# Mutating a minibinder against a bacterial PIN domain protein

The target is a bacterial PIN domain protein: MNFLLDTHTLLWSLFEPTRLGRKGAEILGNADETIFVSVVSFWELSLKYSIGRLELNNVGPEDFPCLVRQAGFEVLPLAEADAATFHHLPRLEHKDPFDCLLIWQAISRKLTFISQDKACAAYKKQGLKVIW

The starting minibinder is: KSLSKMTEEEKKKYYEQMKEINENIFHLMENFVNSAVKKYGPDSEAGKRLIELKEEAKELVKRLLKAKEPEEIERLMKQLDEIREEVKEIKKSL

Backbone model:
Amino acid sequence: MNFLLDTHTLLWSLFEPTRLGRKGAEILGNADETIFVSVVSFWELSLKYSIGRLELNNVGPEDFPCLVRQAGFEVLPLAEADAATFHHLPRLEHKDPFDCLLIWQAISRKLTFISQDKACAAYKKQGLKVIW
Amino acid sequence: KSLSKMTEEEKKKYYEQMKEINENIFHLMENFVNSAVKKYGPDSEAGKRLIELKEEAKELVKRLLKAKEPEEIERLMKQLDEIREEVKEIKKSL
């Protein structure tokens, strides 16, 4: 099966794996599963770092593509279709644009979203599959 | 982020964090290898190689956690990356 991490799950998998949900932790170690990390998460990390909202003990956003690859995750690009069709996602909740775009990628590319954020459940009607 | 722009304390924090991340990544790889070996068998071509790579990586992580000099830390992390690339290539073939 194919999964997409939200940004917090990515951070926890690298920095604090004990904070992962039980299902998420089992999936990350399974040989049959493909784990994606979106370029959108790299953008979010870079932005939050630049405005002082993210401290990683001097590990910087530019380190993450390499770390993601080393963790055995696949990088999911932001395709022109992802960006151009984003308007189909209803604004059901007030969420930041990074979360919304990740959710849209998960829906449109039929990836199961690994996230602790219960607000994601509002998008199940839109086709989101979410686990924790 | 440029290491040349970091203070000595910032470099120390960076390398300690990178050691922890590499240990966590090793455990992800270890879980993958154990899962693949269970599925394909320890005597399969892929299983044998994955077991070897896991054991090599385990030893490198032990050395990495003890390393103090930046050059040694960087060298060990590069060696671990090479192992992880081979694991990735095997995963593609499965």

All structures and binding effects described here are computational predictions, not measurements.

## The faces of binder helices 1 and 3

What happens when Q17W in helix 1 is combined with R84Y in helix 3?

Result: The design ranks far lower than the starting sequence, which remains the template. Binder Gln17 lies against target Phe15, Asn57 and Val59 and hydrogen-bonds to Asn57. Trp17 keeps those neighbors but bonds to the Leu56 backbone instead, and binder Ile21 loses contact with target Leu14. Tyr84, like Arg84, rests on target Gln70. The bulky indole may fit poorly, but the two mutations cannot be judged separately.

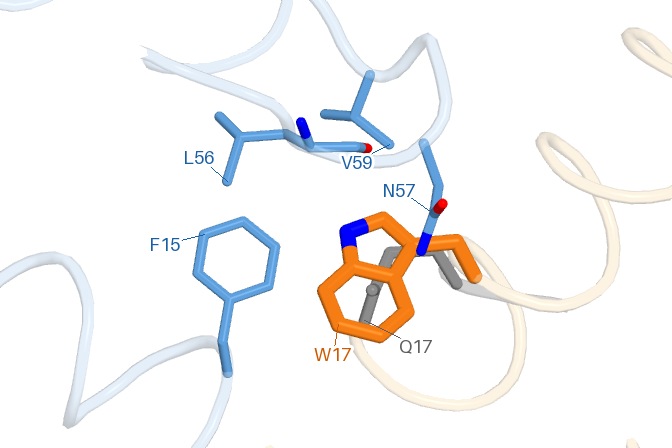
Q17W beside target Phe15, Leu56, Asn57 and Val59, with the old side chain gray, the new one orange and target residues blue. Each close-up shows one of several predicted models, with close polar atoms joined by dashes; the text follows the consensus of the predictions, so the two can differ.

What does E85A do in helix 3?

Result: It is predicted to be neutral and is not kept. Binder Glu85 forms a salt bridge with target Arg69, whereas Ala85 makes no lasting contact. The charge pair seems to add little, as is common where water competes for both partners.

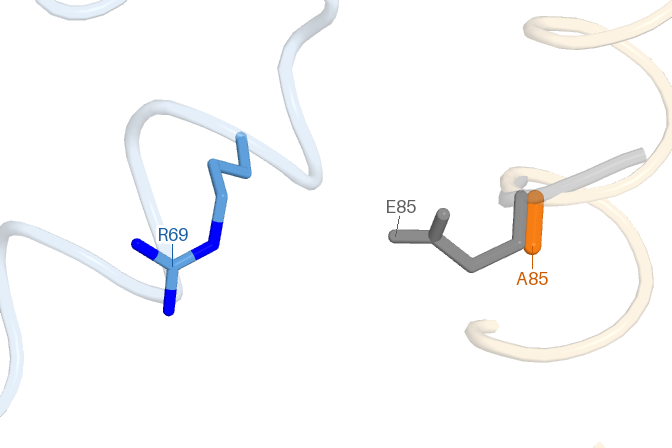
E85A near target Arg69.

How does I25A, in the middle of helix 1, fare?

Result: This design is a much poorer predicted binder and is dropped. Binder Ile25 sits against target Leu14, Gln70 and Ala71. With alanine, the calculation finds no reliable binding arrangement, so new contacts cannot be described. A methyl group is probably too small to cover this largely nonpolar patch.

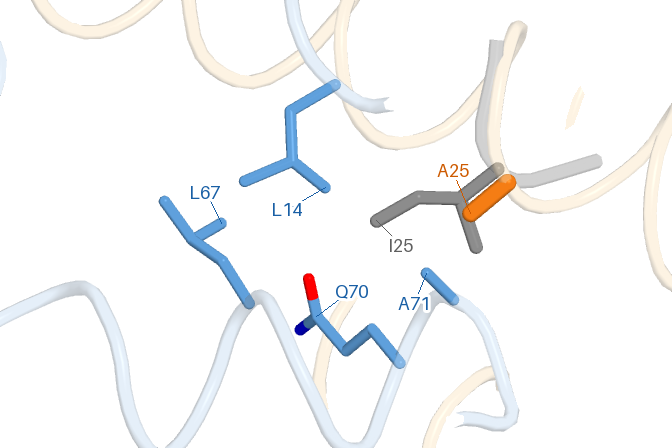
I25A among target Leu14, Leu67, Gln70 and Ala71.

What about Y14E together with I25F, both in helix 1?

Result: The pair is strongly disfavored by the calculation, and the template stands. Again, the binder cannot be placed with confidence. Glu14 puts a charge where the Tyr14 ring lay on target Asn58 and Val59, while Phe25 puts a rigid ring into the isoleucine's site. Either or both could be responsible.

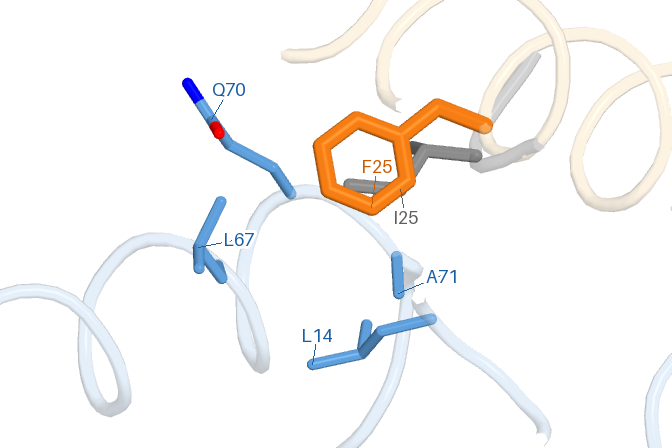
I25F with target Leu14, Leu67, Gln70 and Ala71.

## Around the target's Asn57–Val59 loop

How do K13Q in helix 1 and E85D in helix 3 perform together?

Result: Predicted affinity is higher, and this design becomes the template. Binder Lys13 only grazes target Asn57 and Asn58, whereas Gln13 settles against Asn57 and hydrogen-bonds to Asn58. The shorter Asp85 gives up the salt bridge to target Arg69. Amide pairing at position 13 is a plausible source of the gain, though neither mutation is tested alone.

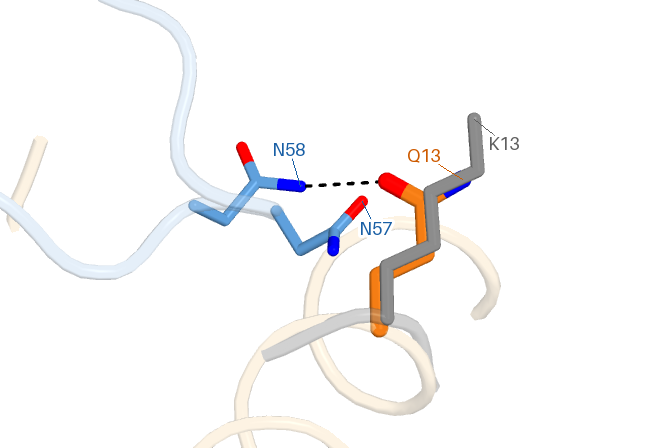
K13Q next to target Asn57 and Asn58.

What is the effect of Q17Y with D81S?

Result: The design ranks far below the template and is set aside. Binder Tyr17 adds contact with target Leu56 but lacks glutamine's hydrogen bond to Asn57. Nearby, binder Gln13 and Tyr14 lose their contacts with Asn57, and Met18 leaves target Val59. In helix 3, Ser81 still hydrogen-bonds to target Gln70 but lacks the packing of Asp81. A ring at 17 may unsettle the fit to the loop, although D81S could share the blame.

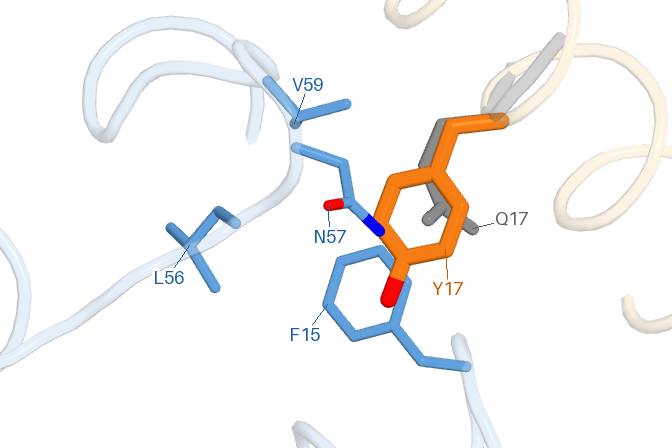
Q17Y beside target Phe15, Leu56, Asn57 and Val59.

What does E10N change, near the start of helix 1?

Result: It is predicted to be strongly deleterious and is not carried forward. Binder Glu10 rests on target Asn58, which the shorter Asn10 hardly reaches. Binder Gln13 stops packing on target Asn57, and Tyr14 and Gln17 lose their hydrogen bonds to it, with Gln17 turning to the Leu56 backbone. Glutamate may help hold helix 1 in register with this loop.

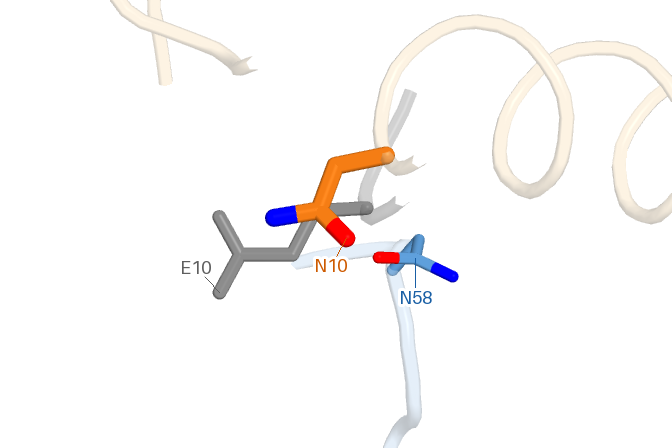
E10N near target Asn58.

How does the design respond to Q13K plus Q17E?

Result: Predicted affinity is lower, so the template keeps both glutamines. The restored Lys13 only brushes target Asn58. Binder Glu17 stays against target Phe15 and Val59 but trades the Asn57 hydrogen bond for bonds to the Asn58 and Val59 backbone. Binder Met6 and Glu10 also lose contact with Asn58. Neutral amides, which both donate and accept hydrogen bonds, may suit this loop better than charges, but each mutation's share is unknown.

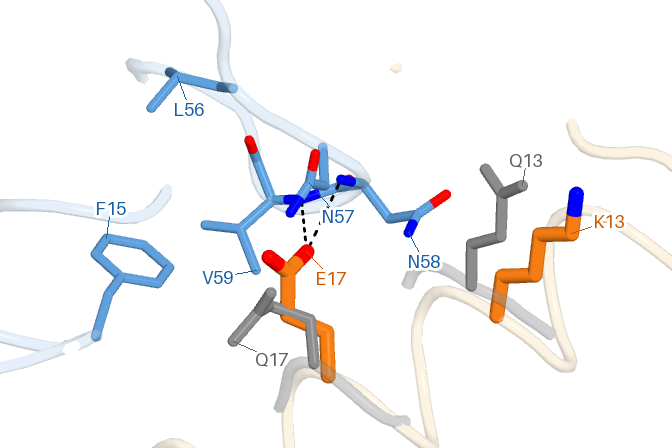
Q17E and Q13K with target Phe15, Leu56, Asn57, Asn58 and Val59.

## The target's Gly29–Ala31 loop

What does F32L do, farther along helix 1?

Result: The design is a poorer predicted binder, and Phe32 stays. Both side chains lie on target Ala31, and the backbone hydrogen bond to target Gly29 survives, so the local contacts do not explain the drop. Far away, binder Gln13, Tyr14 and Gln17 lose interactions with target Asn57, hinting that the smaller side chain lets the helix shift.

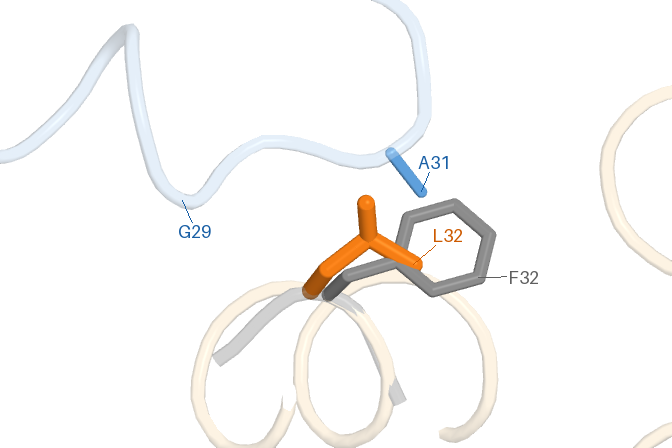
F32L beside target Gly29 and Ala31.

And N31S, at the neighboring position?

Result: This mutation is disfavored by the calculation and is not kept. Binder Ser31 touches target Gly29 just as Asn31 does, and binder Ser35 gains packing on target Ala31. The contacts offer no clear reason for the loss.

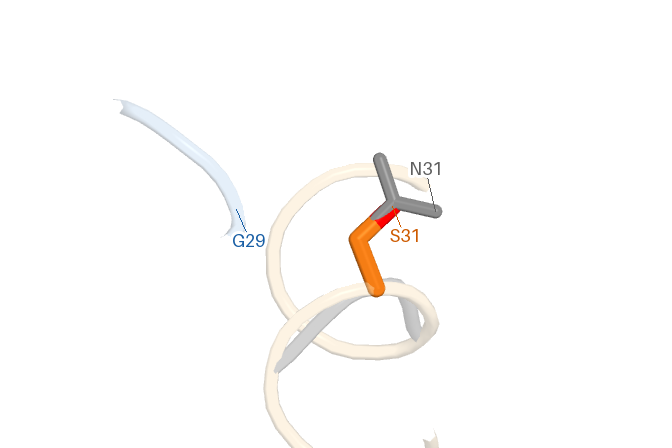
N31S next to target Gly29.

## Target Asn58 and Gln70

How does E10Y compare with the template?

Result: It ranks lower and is discarded. Binder Tyr10 still lies on target Asn58, but binder Met6 no longer does, and Gln13 and Tyr14 lose contacts with target Asn57. Since the shorter asparagine and the bulkier tyrosine both disturb this region, glutamate's length, flexibility or charge may be what suits it.

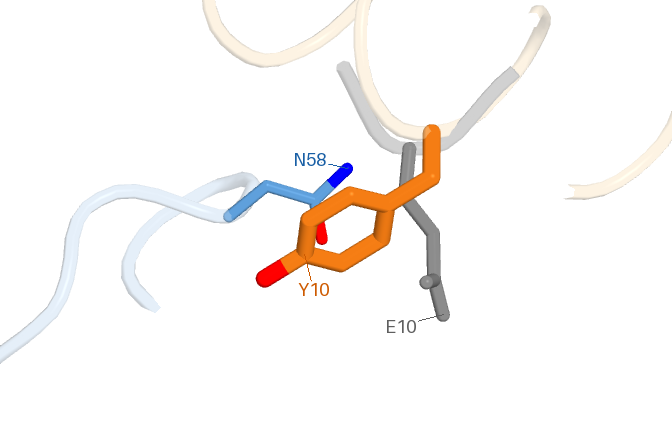
E10Y beside target Asn58.

What follows from R84H in helix 3?

Result: The mutation is predicted to be beneficial, and the new template carries it along with K13Q and E85D. Binder His84 rests on target Gln70, as arginine does, and the only added contact is a distant one between binder Ser35 and target Ala31. The contacts leave the gain unexplained. One possibility is that a compact, mostly uncharged ring is more comfortable than arginine so close to target Arg69.

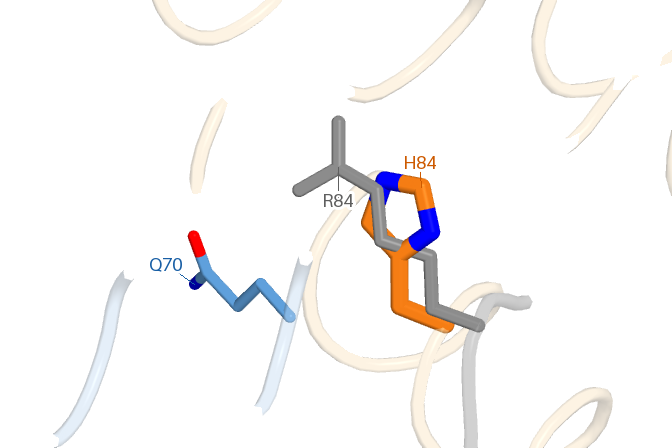
R84H against target Gln70.

## The Leu14 patch and its surroundings

What does the isomer swap I25L do?

Result: The design ranks about level with the template, which retains Ile25. Binder Leu25 keeps target Gln70 and Ala71, but both it and binder Ile21 lose contact with target Leu14. Binder Leu28 moves from target Phe73 to Ala71. Set against the alanine design, this suggests that aliphatic bulk matters more here than the exact branching.

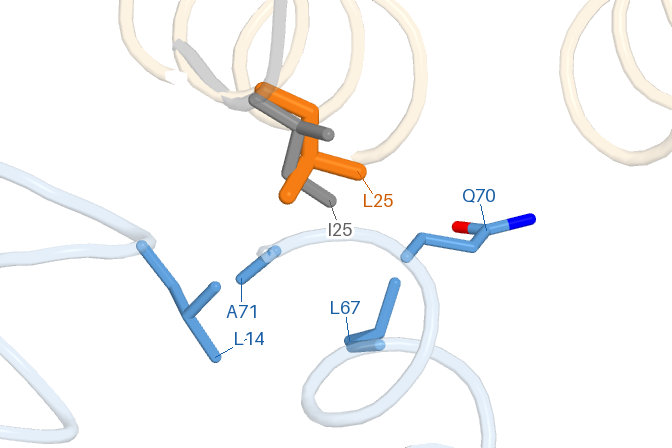
I25L among target Leu14, Leu67, Gln70 and Ala71.

What happens with Y14Q, earlier in helix 1?

Result: Predicted affinity is much lower, and Tyr14 stays. Binder Gln14 still touches target Asn58 and gains a hydrogen bond to its backbone, but loses the ring's contact with Val59. The contact of binder Glu10 with target Asn58, the Gln17 hydrogen bond to Asn57 and the packing of Ile21 on Leu14 also disappear. A new hydrogen bond apparently cannot replace tyrosine's fit over the valine.

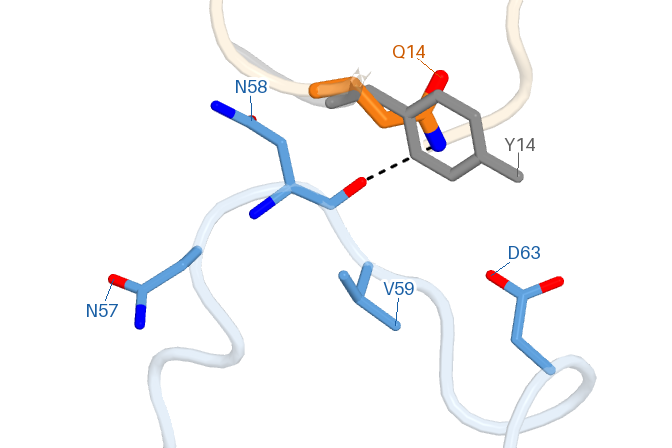
Y14Q with target Asn57, Asn58, Val59 and Asp63.

How does E71A in helix 3 fare?

Result: The calculation rates it as neutral, leaving the template unchanged. Neither Glu71 nor Ala71 of the binder makes steady contact with the target, which probably explains why little changes.

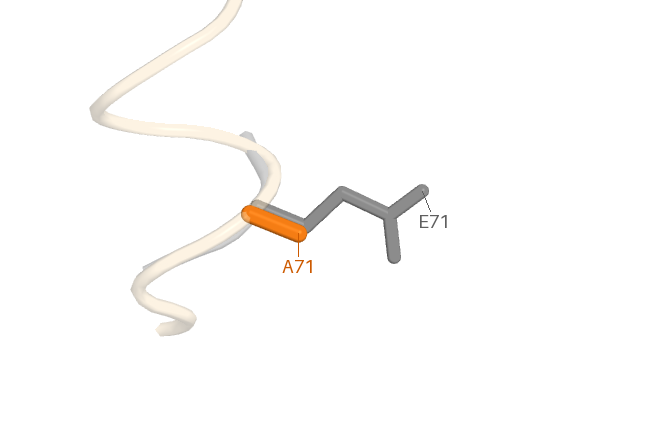
E71A, with no target residue close enough to be drawn.

What does Y14W do alongside N24D?

Result: The design is a far poorer predicted binder and is not adopted. Binder Trp14 touches target Asn58 but not Val59, and binder Gln17 leaves Asn57 for nearby backbone groups. Binder Asp24 lies against target Leu14 and Pro17 but loses the hydrogen bond that Asn24 makes to the Leu14 backbone. That fits the chemistry, since an amide can donate to a carbonyl and a carboxylate cannot. Either mutation may drive the loss.

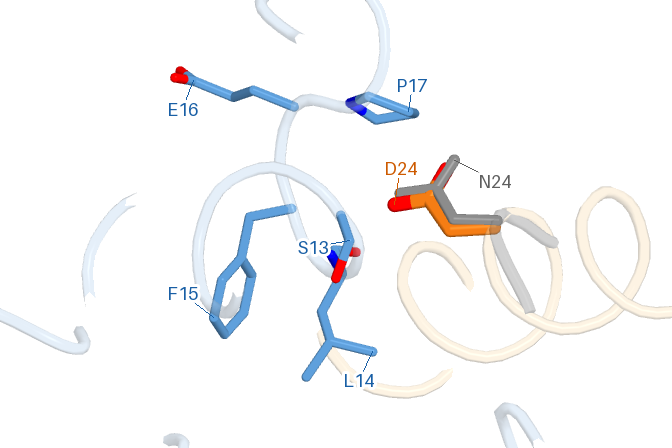
N24D near target Ser13, Leu14, Phe15, Glu16 and Pro17.

## The interface as a whole

The best design carries K13Q, R84H and E85D. It ranks higher than the starting sequence, and its interface is predicted with confidence.

Its sequence is: KSLSKMTEEEKKQYYEQMKEINENIFHLMENFVNSAVKKYGPDSEAGKRLIELKEEAKELVKRLLKAKEPEEIERLMKQLDEIHDEVKEIKKSL

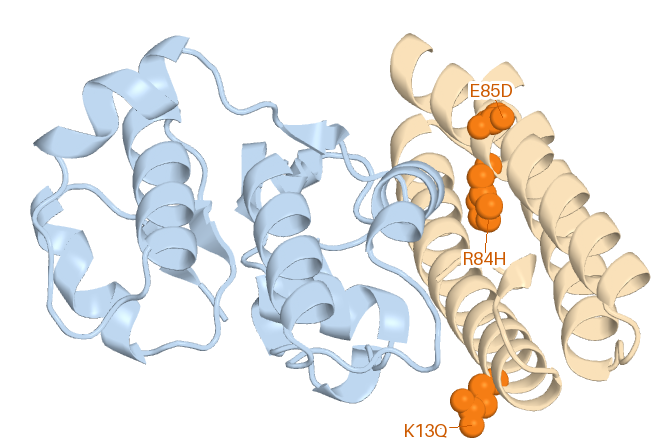
The whole final complex, with the target pale blue, the binder pale orange and side chains that differ from the start as orange spheres.

What does this target want from a binder?

The predictions favor a long helix with a nonpolar center and well-fitted polar flanks. Binder position 25 needs a medium-sized aliphatic side chain, isoleucine or leucine, against target Gln70 and Ala71. Binder Met18, Ile21 and Leu28 extend this surface over target Val59, Leu67, Leu14, Phe15 and Phe73, though they are never mutated.

At the target's Asn57–Val59 loop, the calculations favor binder Glu10 and Tyr14, with the tyrosine covering Val59. The best design also has hydrogen-bonding amides at Gln13, Gln17 and Asn24, but the evidence for these comes only from paired mutations. At the target's Gly29–Ala31 loop, binder Asn31 and Phe32 are preferred over the smaller replacements tried. On helix 3, histidine is favored over arginine at position 84, while the salt bridge from position 85 and the glutamate at 71 appear dispensable.

The predictions argue against alanine at 25, glutamine at 14, and asparagine or tyrosine at 10. Aromatic rings at 17 or 25, glutamate at 14 or 17, tryptophan at 14 and aspartate at 24 also call for caution, although each appears only alongside another mutation.